User: The target is a bacterial phage ABA sandwich domain-containing protein.

Target sequence: MHPEIRKILSQKDIEWYGDLEDDCSARWAGLILRAEMMDDDRWWWAVSDAKNDLLEIDSSNNHDLICKTATSARTRAETAAKEYIHSFLGL

Starting nanobody sequence: QVQLQESGGGLVQAGGSLRLSCAASGSLGSDYAAGWYRQAPGKEREQVAGITSDGSTNYADSVKGRFTISRDNDTVYLQMNSLKPEDTAVYYCAALVLRRSGGPTLDLYWGQGTQVTVSS

Backbone model:
Amino acid sequence: MHPEIRKILSQKDIEWYGDLEDDCSARWAGLILRAEMMDDDRWWWAVSDAKNDLLEIDSSNNHDLICKTATSARTRAETAAKEYIHSFLGL
Amino acid sequence: QVQLQESGGGLVQAGGSLRLSCAASGSLGSDYAAGWYRQAPGKEREQVAGITSDGSTNYADSVKGRFTISRDNDTVYLQMNSLKPEDTAVYYCAALVLRRSGGPTLDLYWGQGTQVTVSS
């Protein structure tokens, strides 16, 4: 793996925009990350391709664990995005 | 911003060949990994071939020996030989680009796709 890619994948400070306690998003590595409050103590998150809205990479709908906080939803989205980039083309 | 555009798809008889091209609207630089993916109706998108920035290649088992990925500057190619009906799919080009301006960043780009149809 290219050393600079490893450094980027270890970053903790992805910048999120919007209402961090209701509906927020981030752009990272050509991906869009979303986190959105559905109900009290229930959050949805998703990762998609920034250039192709039809390509969903992952979302909370694909997992059994329910995110109860905004921070948990953002963390899950960031983890999914980093795992996808790490796995791209067998890097 | 870079856009990727696939070309070279079409209809071909089994046993035939096609060469797909993926042109970038701007520079990808020297530090990018690229690949070809395909998606048939009702199936998940699968990796077909990849090439890293150092030129190392990898292939799905189903296409080894028949398909060859290559790159030249900012253009990525997929030579497809001995085509079979099961190769019928939309083929997508993708590039993961490392940029160093303002600190290292990664950007993933996808093309719009090009249809390949292999008839018996």

Reply: Every structure and binding verdict here comes from prediction, not measurement.

User: Numbering each chain sequentially, should I expect the nanobody change P104G to leave binding intact, or alter it?

Reply: Alter it, for the worse, according to the prediction. P104 in CDR3 rests against target I8, whereas the glycine variant cannot be placed reliably. Glycine may both remove that contact and loosen a loop that proline stiffens. The starting design remains the parent sequence, the best so far on which each step builds.

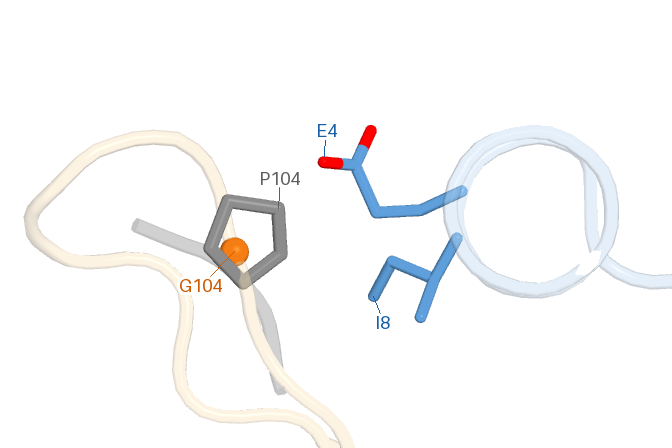
P104G beside target E4 and I8, with the old side chain gray, the new one orange and target residues blue. These views use one predicted model apiece and draw its polar contacts as dashes; the description keeps to bonds found in a majority of the models.

User: Describe how the D31Y variant binds compared with the parent sequence.

Reply: It is predicted to bind about as well. D31 in CDR1 only grazes target H2, while tyrosine lies against H2 and I5. Framework R45 and W110 lose their contacts with target L55 and D49, perhaps offsetting that gain. The change is not kept.

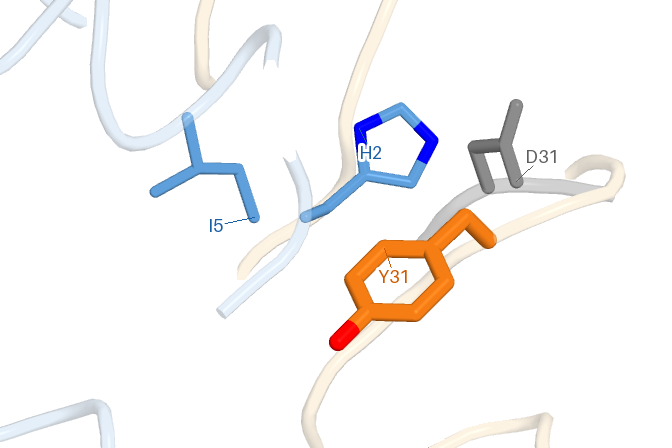
D31Y with target H2 and I5.

User: What's the binding verdict on N58R?

Reply: Indifferent: no real difference in predicted binding. N58 in CDR2 hydrogen-bonds to the backbone of target L89. Arginine bonds to the backbone of neighboring G90 instead and leans on it, which looks like an even trade. The parent sequence stands.

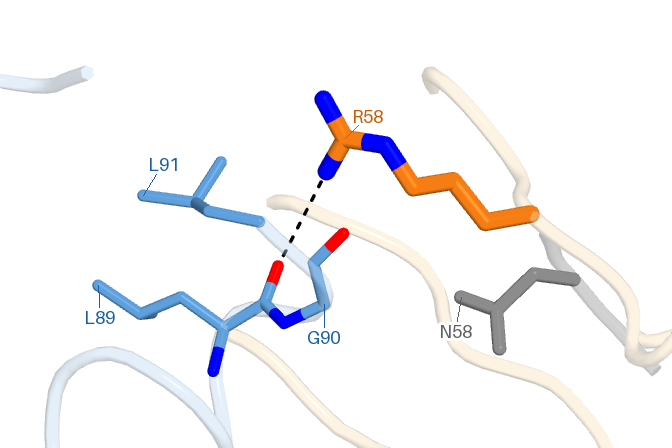
N58R with target L89, G90 and L91.

User: Should I expect L96D to preserve binding, or shift it?

Reply: Expect a large shift for the worse. L96 in CDR3 sits against target I85 and F88, and with aspartate no dependable binding arrangement emerges. Burying a charge against those hydrophobic side chains is probably costly, and leucine stays.

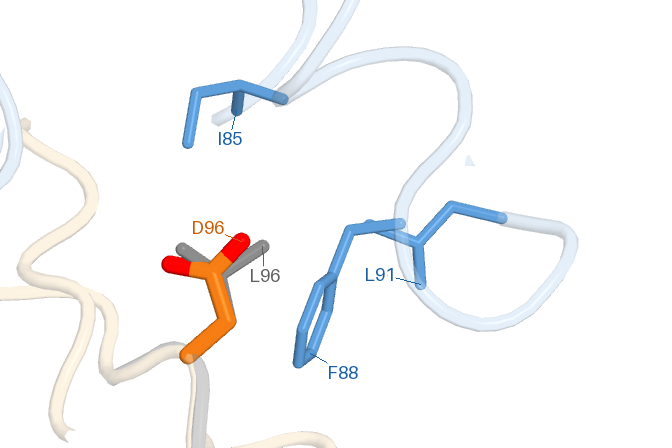
L96D laid onto the parent sequence's pose, with target I85, F88 and L91.

User: How does the L98F variant compare with the parent sequence?

Reply: Its modelled binding is about the same. L98 in CDR3 touches target H2 and E4, and phenylalanine extends that reach to I5 and I8. Touching more residues brings no evident benefit here, so the change is dropped.

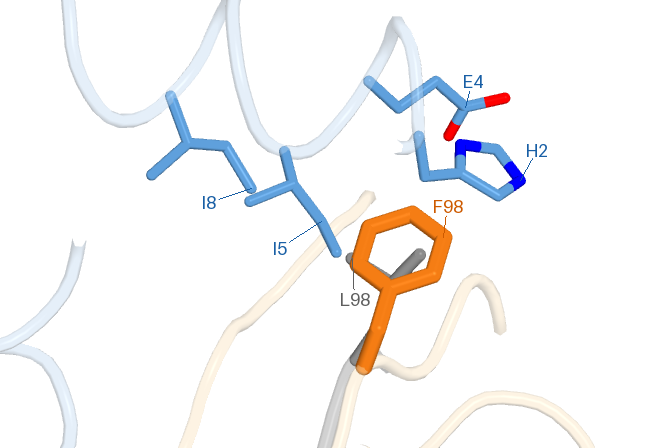
L98F with target H2, E4, I5 and I8.

User: What's the verdict on L96R?

Reply: Unfavorable: much weaker predicted binding. Leucine's fit against target I85 and F88 gives way to an uncertain placement of the nanobody. With both charges faring badly, this position appears to need a nonpolar side chain.

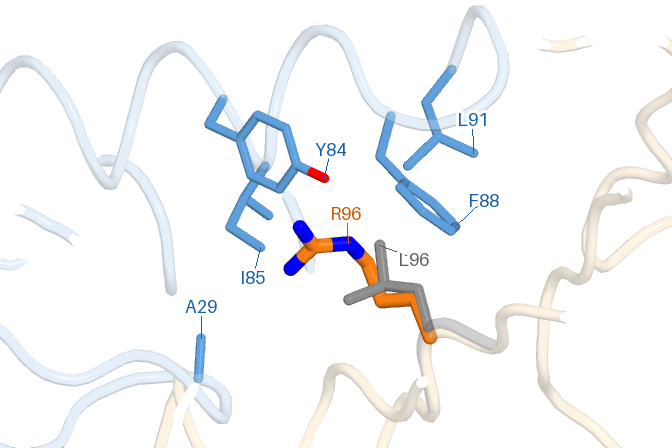
L96R laid onto the parent sequence's pose, near target Y84, I85 and F88.

User: Should I expect D31N/L108I to leave binding intact?

Reply: No, it is predicted to weaken. In the parent sequence, D31 skims target H2, while L108 in CDR3 forms a backbone-to-backbone hydrogen bond with target A29 and nestles against Y84, I85 and F88. The variant has no trustworthy pose. Isoleucine's branching near the backbone might disturb that fit, but the two changes cannot be judged separately, and neither is kept.

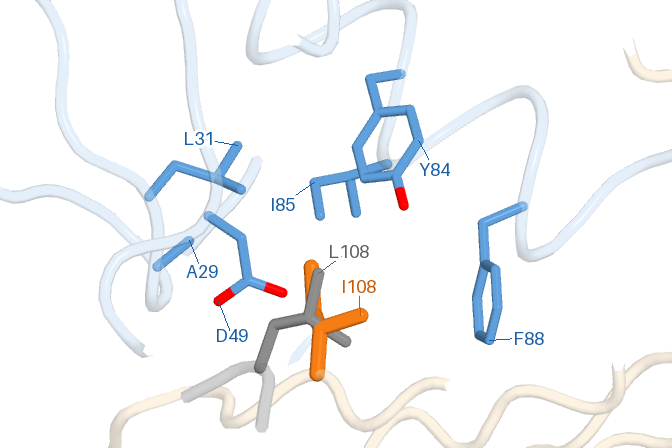
L108I near target A29, Y84, I85 and F88.

User: Describe how P104G/L108Y binds relative to the parent sequence.

Reply: It binds more weakly in the prediction. The model cannot say what replaces the contact of P104 with target I8, or those of L108 around target F88. P104G is already unfavorable alone, so this step reveals little about the tyrosine. Both changes are discarded.

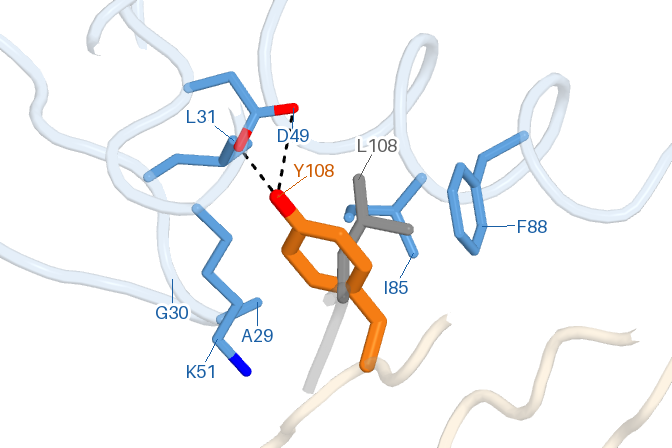
L108Y near target A29, L31, I85 and F88.

User: What's the binding verdict on D31Y/N58F?

Reply: Favorable: much stronger predicted binding. Y31 again turns a glancing contact with target H2 into packing against H2 and I5. F58 gives up asparagine's hydrogen bond and lays its ring against target L89 and G90. Framework Q47 gains a bond to the backbone of target S87, although L108 slips away from target Y84 and I85.

Since D31Y alone makes little difference, phenylalanine seems to drive the gain, possibly with help from the tyrosine. Covering the target's nonpolar tail may be worth more than the lost bond. This variant becomes the parent sequence.

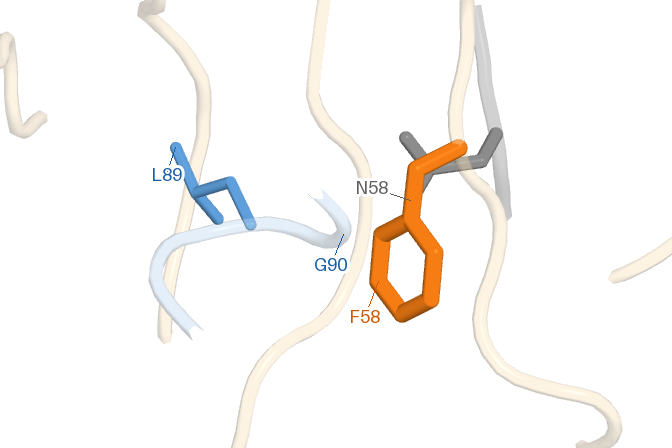
N58F with target L89 and G90.

User: Should I expect D107Y to leave binding as it is, or move it?

Reply: Expect it to move for the worse. D107 in CDR3 only brushes target A29 and G30. Tyrosine settles against A29 while binder L106 loses its contact there, so the ring may displace a useful neighbor. Other contacts are gained, however, leaving the explanation incomplete. D107 stays.

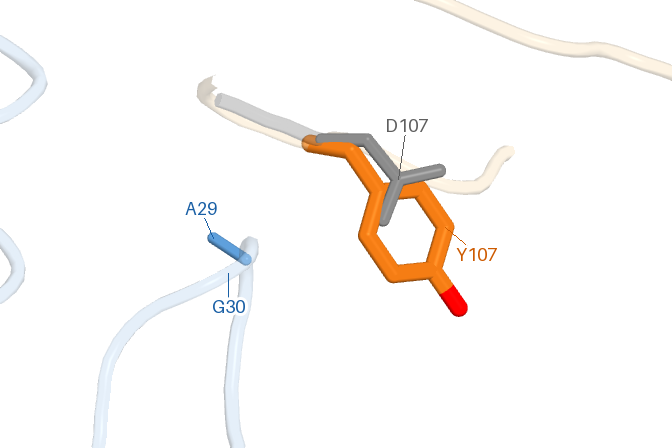
D107Y with target A29 and G30.

User: How does the L98I variant bind compared with the parent sequence?

Reply: It is predicted to bind more weakly. In this parent sequence L98 touches target E4, and isoleucine adds I5. Meanwhile binder Y31 loses target I5, and L108 loses its backbone bond to target A29. The altered branching may nudge the loops out of position, and leucine is retained.

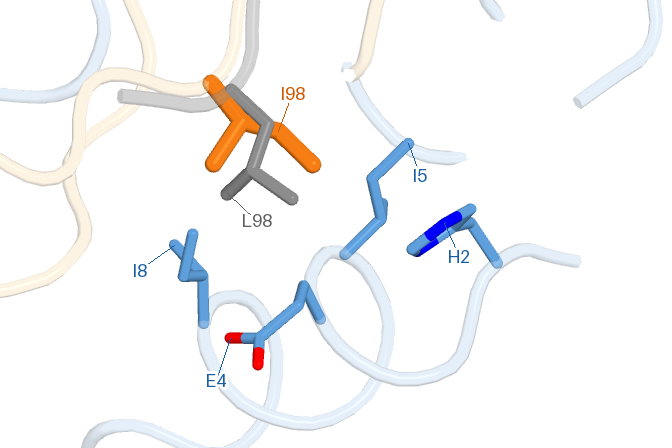
L98I with target H2, E4, I5 and I8.

User: What's the verdict on F58G?

Reply: Unfavorable: far weaker computed binding. The ring that covers target L89 and G90 is gone, and glycine scarcely reaches L91. The hydrogen bonds from binder Q47 to target S87 and from L108 to target A29 also disappear. This supports F58 as an anchor, and it stays.

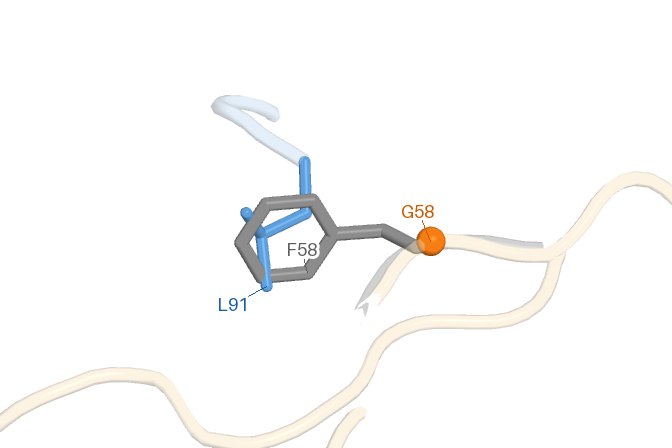
F58G near target L91, with the old binder laid onto the new pose.

User: Should I expect L96Y/P104Q to preserve binding, or alter it?

Reply: Alter it, and much for the worse, the prediction says. Beforehand, L96 presses against target I85 and F88, while P104 has only a faint contact with target E4 and I8. Afterward the pose is unresolved. A rigid, bulky tyrosine may not fit, or losing proline may relax the loop, but this step isolates neither. The parent sequence is unchanged.

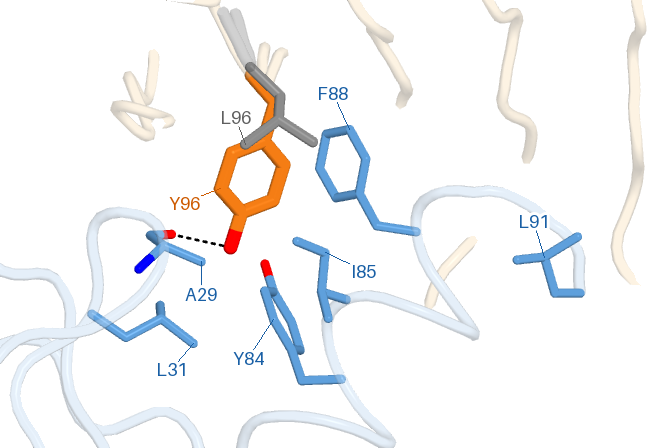
L96Y near target Y84, I85, F88 and L91.

User: Describe the binding of Y31N/A33Y against that of the parent sequence.

Reply: It is modelled as far weaker. Y31 covers target H2 and I5, whereas asparagine hardly meets H2. A33, also in CDR1, touches target F88, while its replacement bonds to the backbone of target H2 and contacts I5 and L89. Binder Q47 loses its bond to target S87. A ring at 33 apparently cannot stand in for one at 31, though either change could be responsible. Neither carries forward.

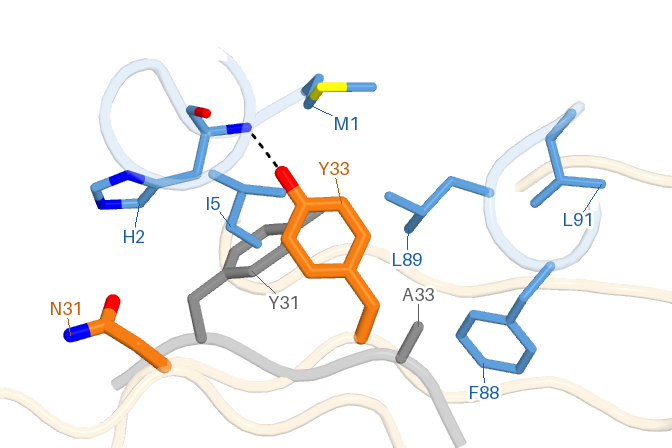
Y31N/A33Y near target H2, I5, F88 and L89.

User: What's the binding verdict on L108F?

Reply: Favorable: stronger predicted binding. Here leucine contacts target F88 and bonds through its backbone to A29. Phenylalanine spreads across target G30, L31, Y84, I85 and F88, and its backbone bonds to target K51 instead. The larger ring probably fills this mostly hydrophobic patch more completely, outweighing contacts lost by framework R45 and W110. L108F joins the parent sequence.

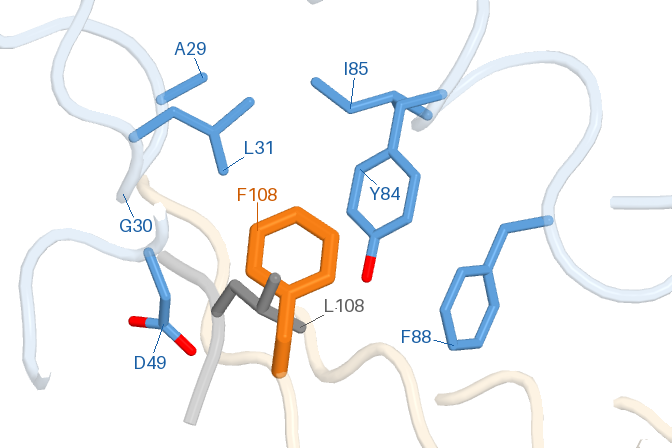
L108F near target G30, L31, Y84, I85 and F88.

User: Should I expect Y31D to leave binding intact, or shift it?

Reply: Expect a shift for the worse. Y31 lies against target H2, I5 and L91, but aspartate holds no consistent contact. Binder Y32 takes up target H2 and I5, apparently without making up the loss. Tyrosine at 31 is neutral in the starting design yet useful here, suggesting that its value depends on the surrounding interface. It stays.

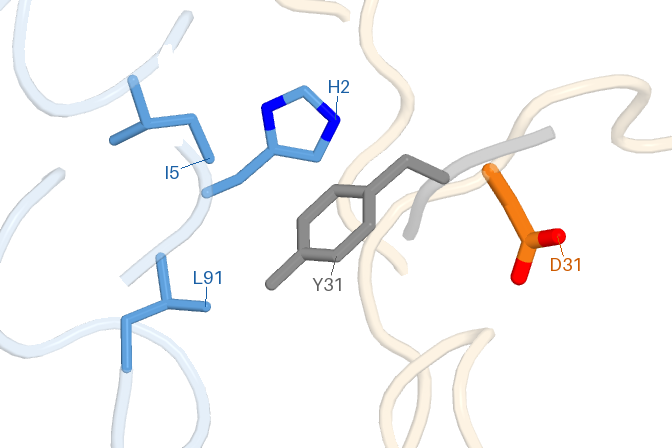
Y31D with target H2, I5 and L91.

User: How does the A94L variant compare with the parent sequence?

Reply: Its predicted binding is far weaker. At this position at the base of CDR3, both side chains touch target F88. Elsewhere, Y31 loses target L91 and Q47 loses a bond to the backbone of target L89. These differences hardly explain so large a drop, though leucine may crowd a space suited to alanine. A94 is retained.

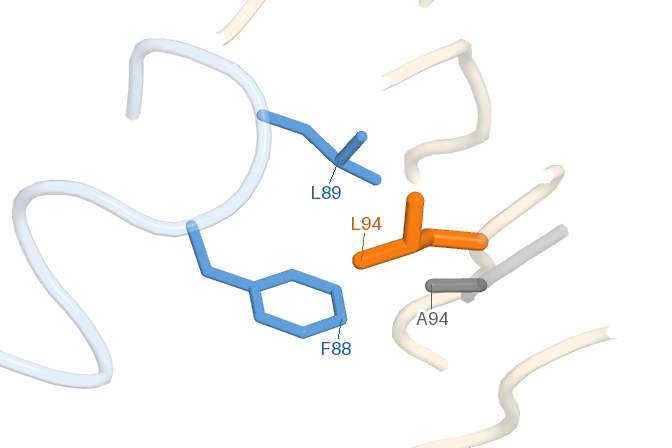
A94L with target F88 and L89.

User: What's the verdict on L96M?

Reply: Favorable: tighter modelled binding. Methionine keeps leucine's contacts with target I85 and F88 but releases L91, which now meets T52 in CDR2. The backbone of target L89 bonds to framework Y37 in place of Q47. A flexible, unbranched side chain may let the target's tail settle while preserving the nonpolar character that aspartate and arginine lack. The change is kept.

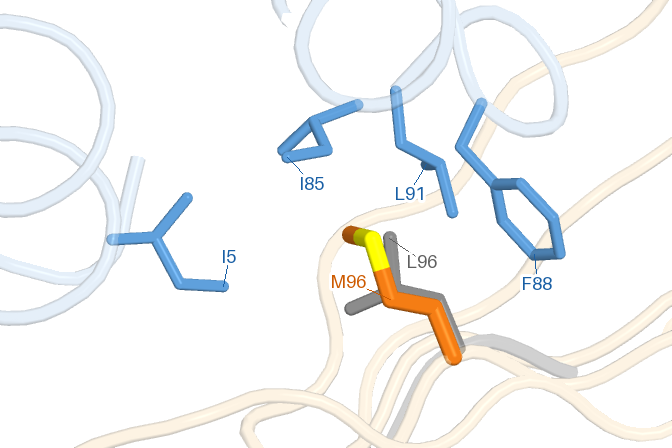
L96M with target I5, I85, F88 and L91.

User: Which design is best overall?

Reply: The one carrying D31Y/N58F/L96M/L108F, which has a confidently modelled interface and is predicted to bind far better than the starting nanobody.

Final sequence: QVQLQESGGGLVQAGGSLRLSCAASGSLGSYYAAGWYRQAPGKEREQVAGITSDGSTFYADSVKGRFTISRDNDTVYLQMNSLKPEDTAVYYCAAMVLRRSGGPTLDFYWGQGTQVTVSS

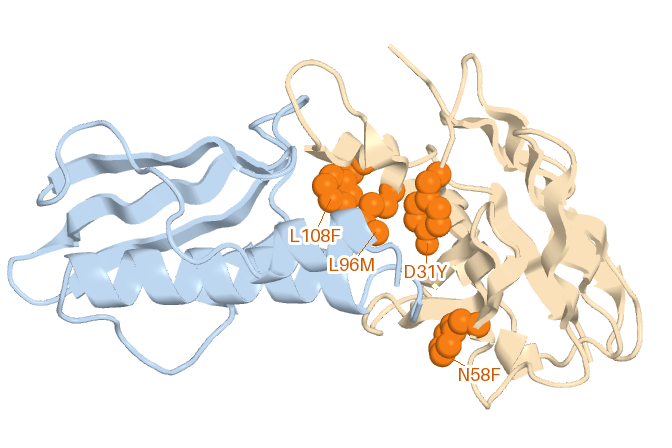
The final complex, with the target pale blue, the binder pale orange and side chains that differ from the start as orange spheres.

User: What does this target want from a binder?

Reply: The predictions favor well-fitted nonpolar coverage of target I85 and F88 and the tail from L89 to L91. On the binder, that means phenylalanine at 58 over the tail, phenylalanine at 108 reaching from target L31 to F88, a flexible hydrophobic methionine at 96 and a small alanine at 94.

Near the target's N-terminus, they favor tyrosine at 31 against target H2 and I5 once the other contacts are in place, along with leucine at 98 and proline at 104. Polar contacts accompany this core in the final model, including a salt bridge from R100 to target E4 and bonds from Y37 and Q47 to the target's backbone, though no step tests them directly.

The predictions argue against charge at 96, leucine's extra bulk at 94, glycine at 58 or 104, isoleucine at 98 and tyrosine at 107. Added contacts alone do not ensure better predicted binding, so each side chain needs to suit the space available and leave its neighbors well placed.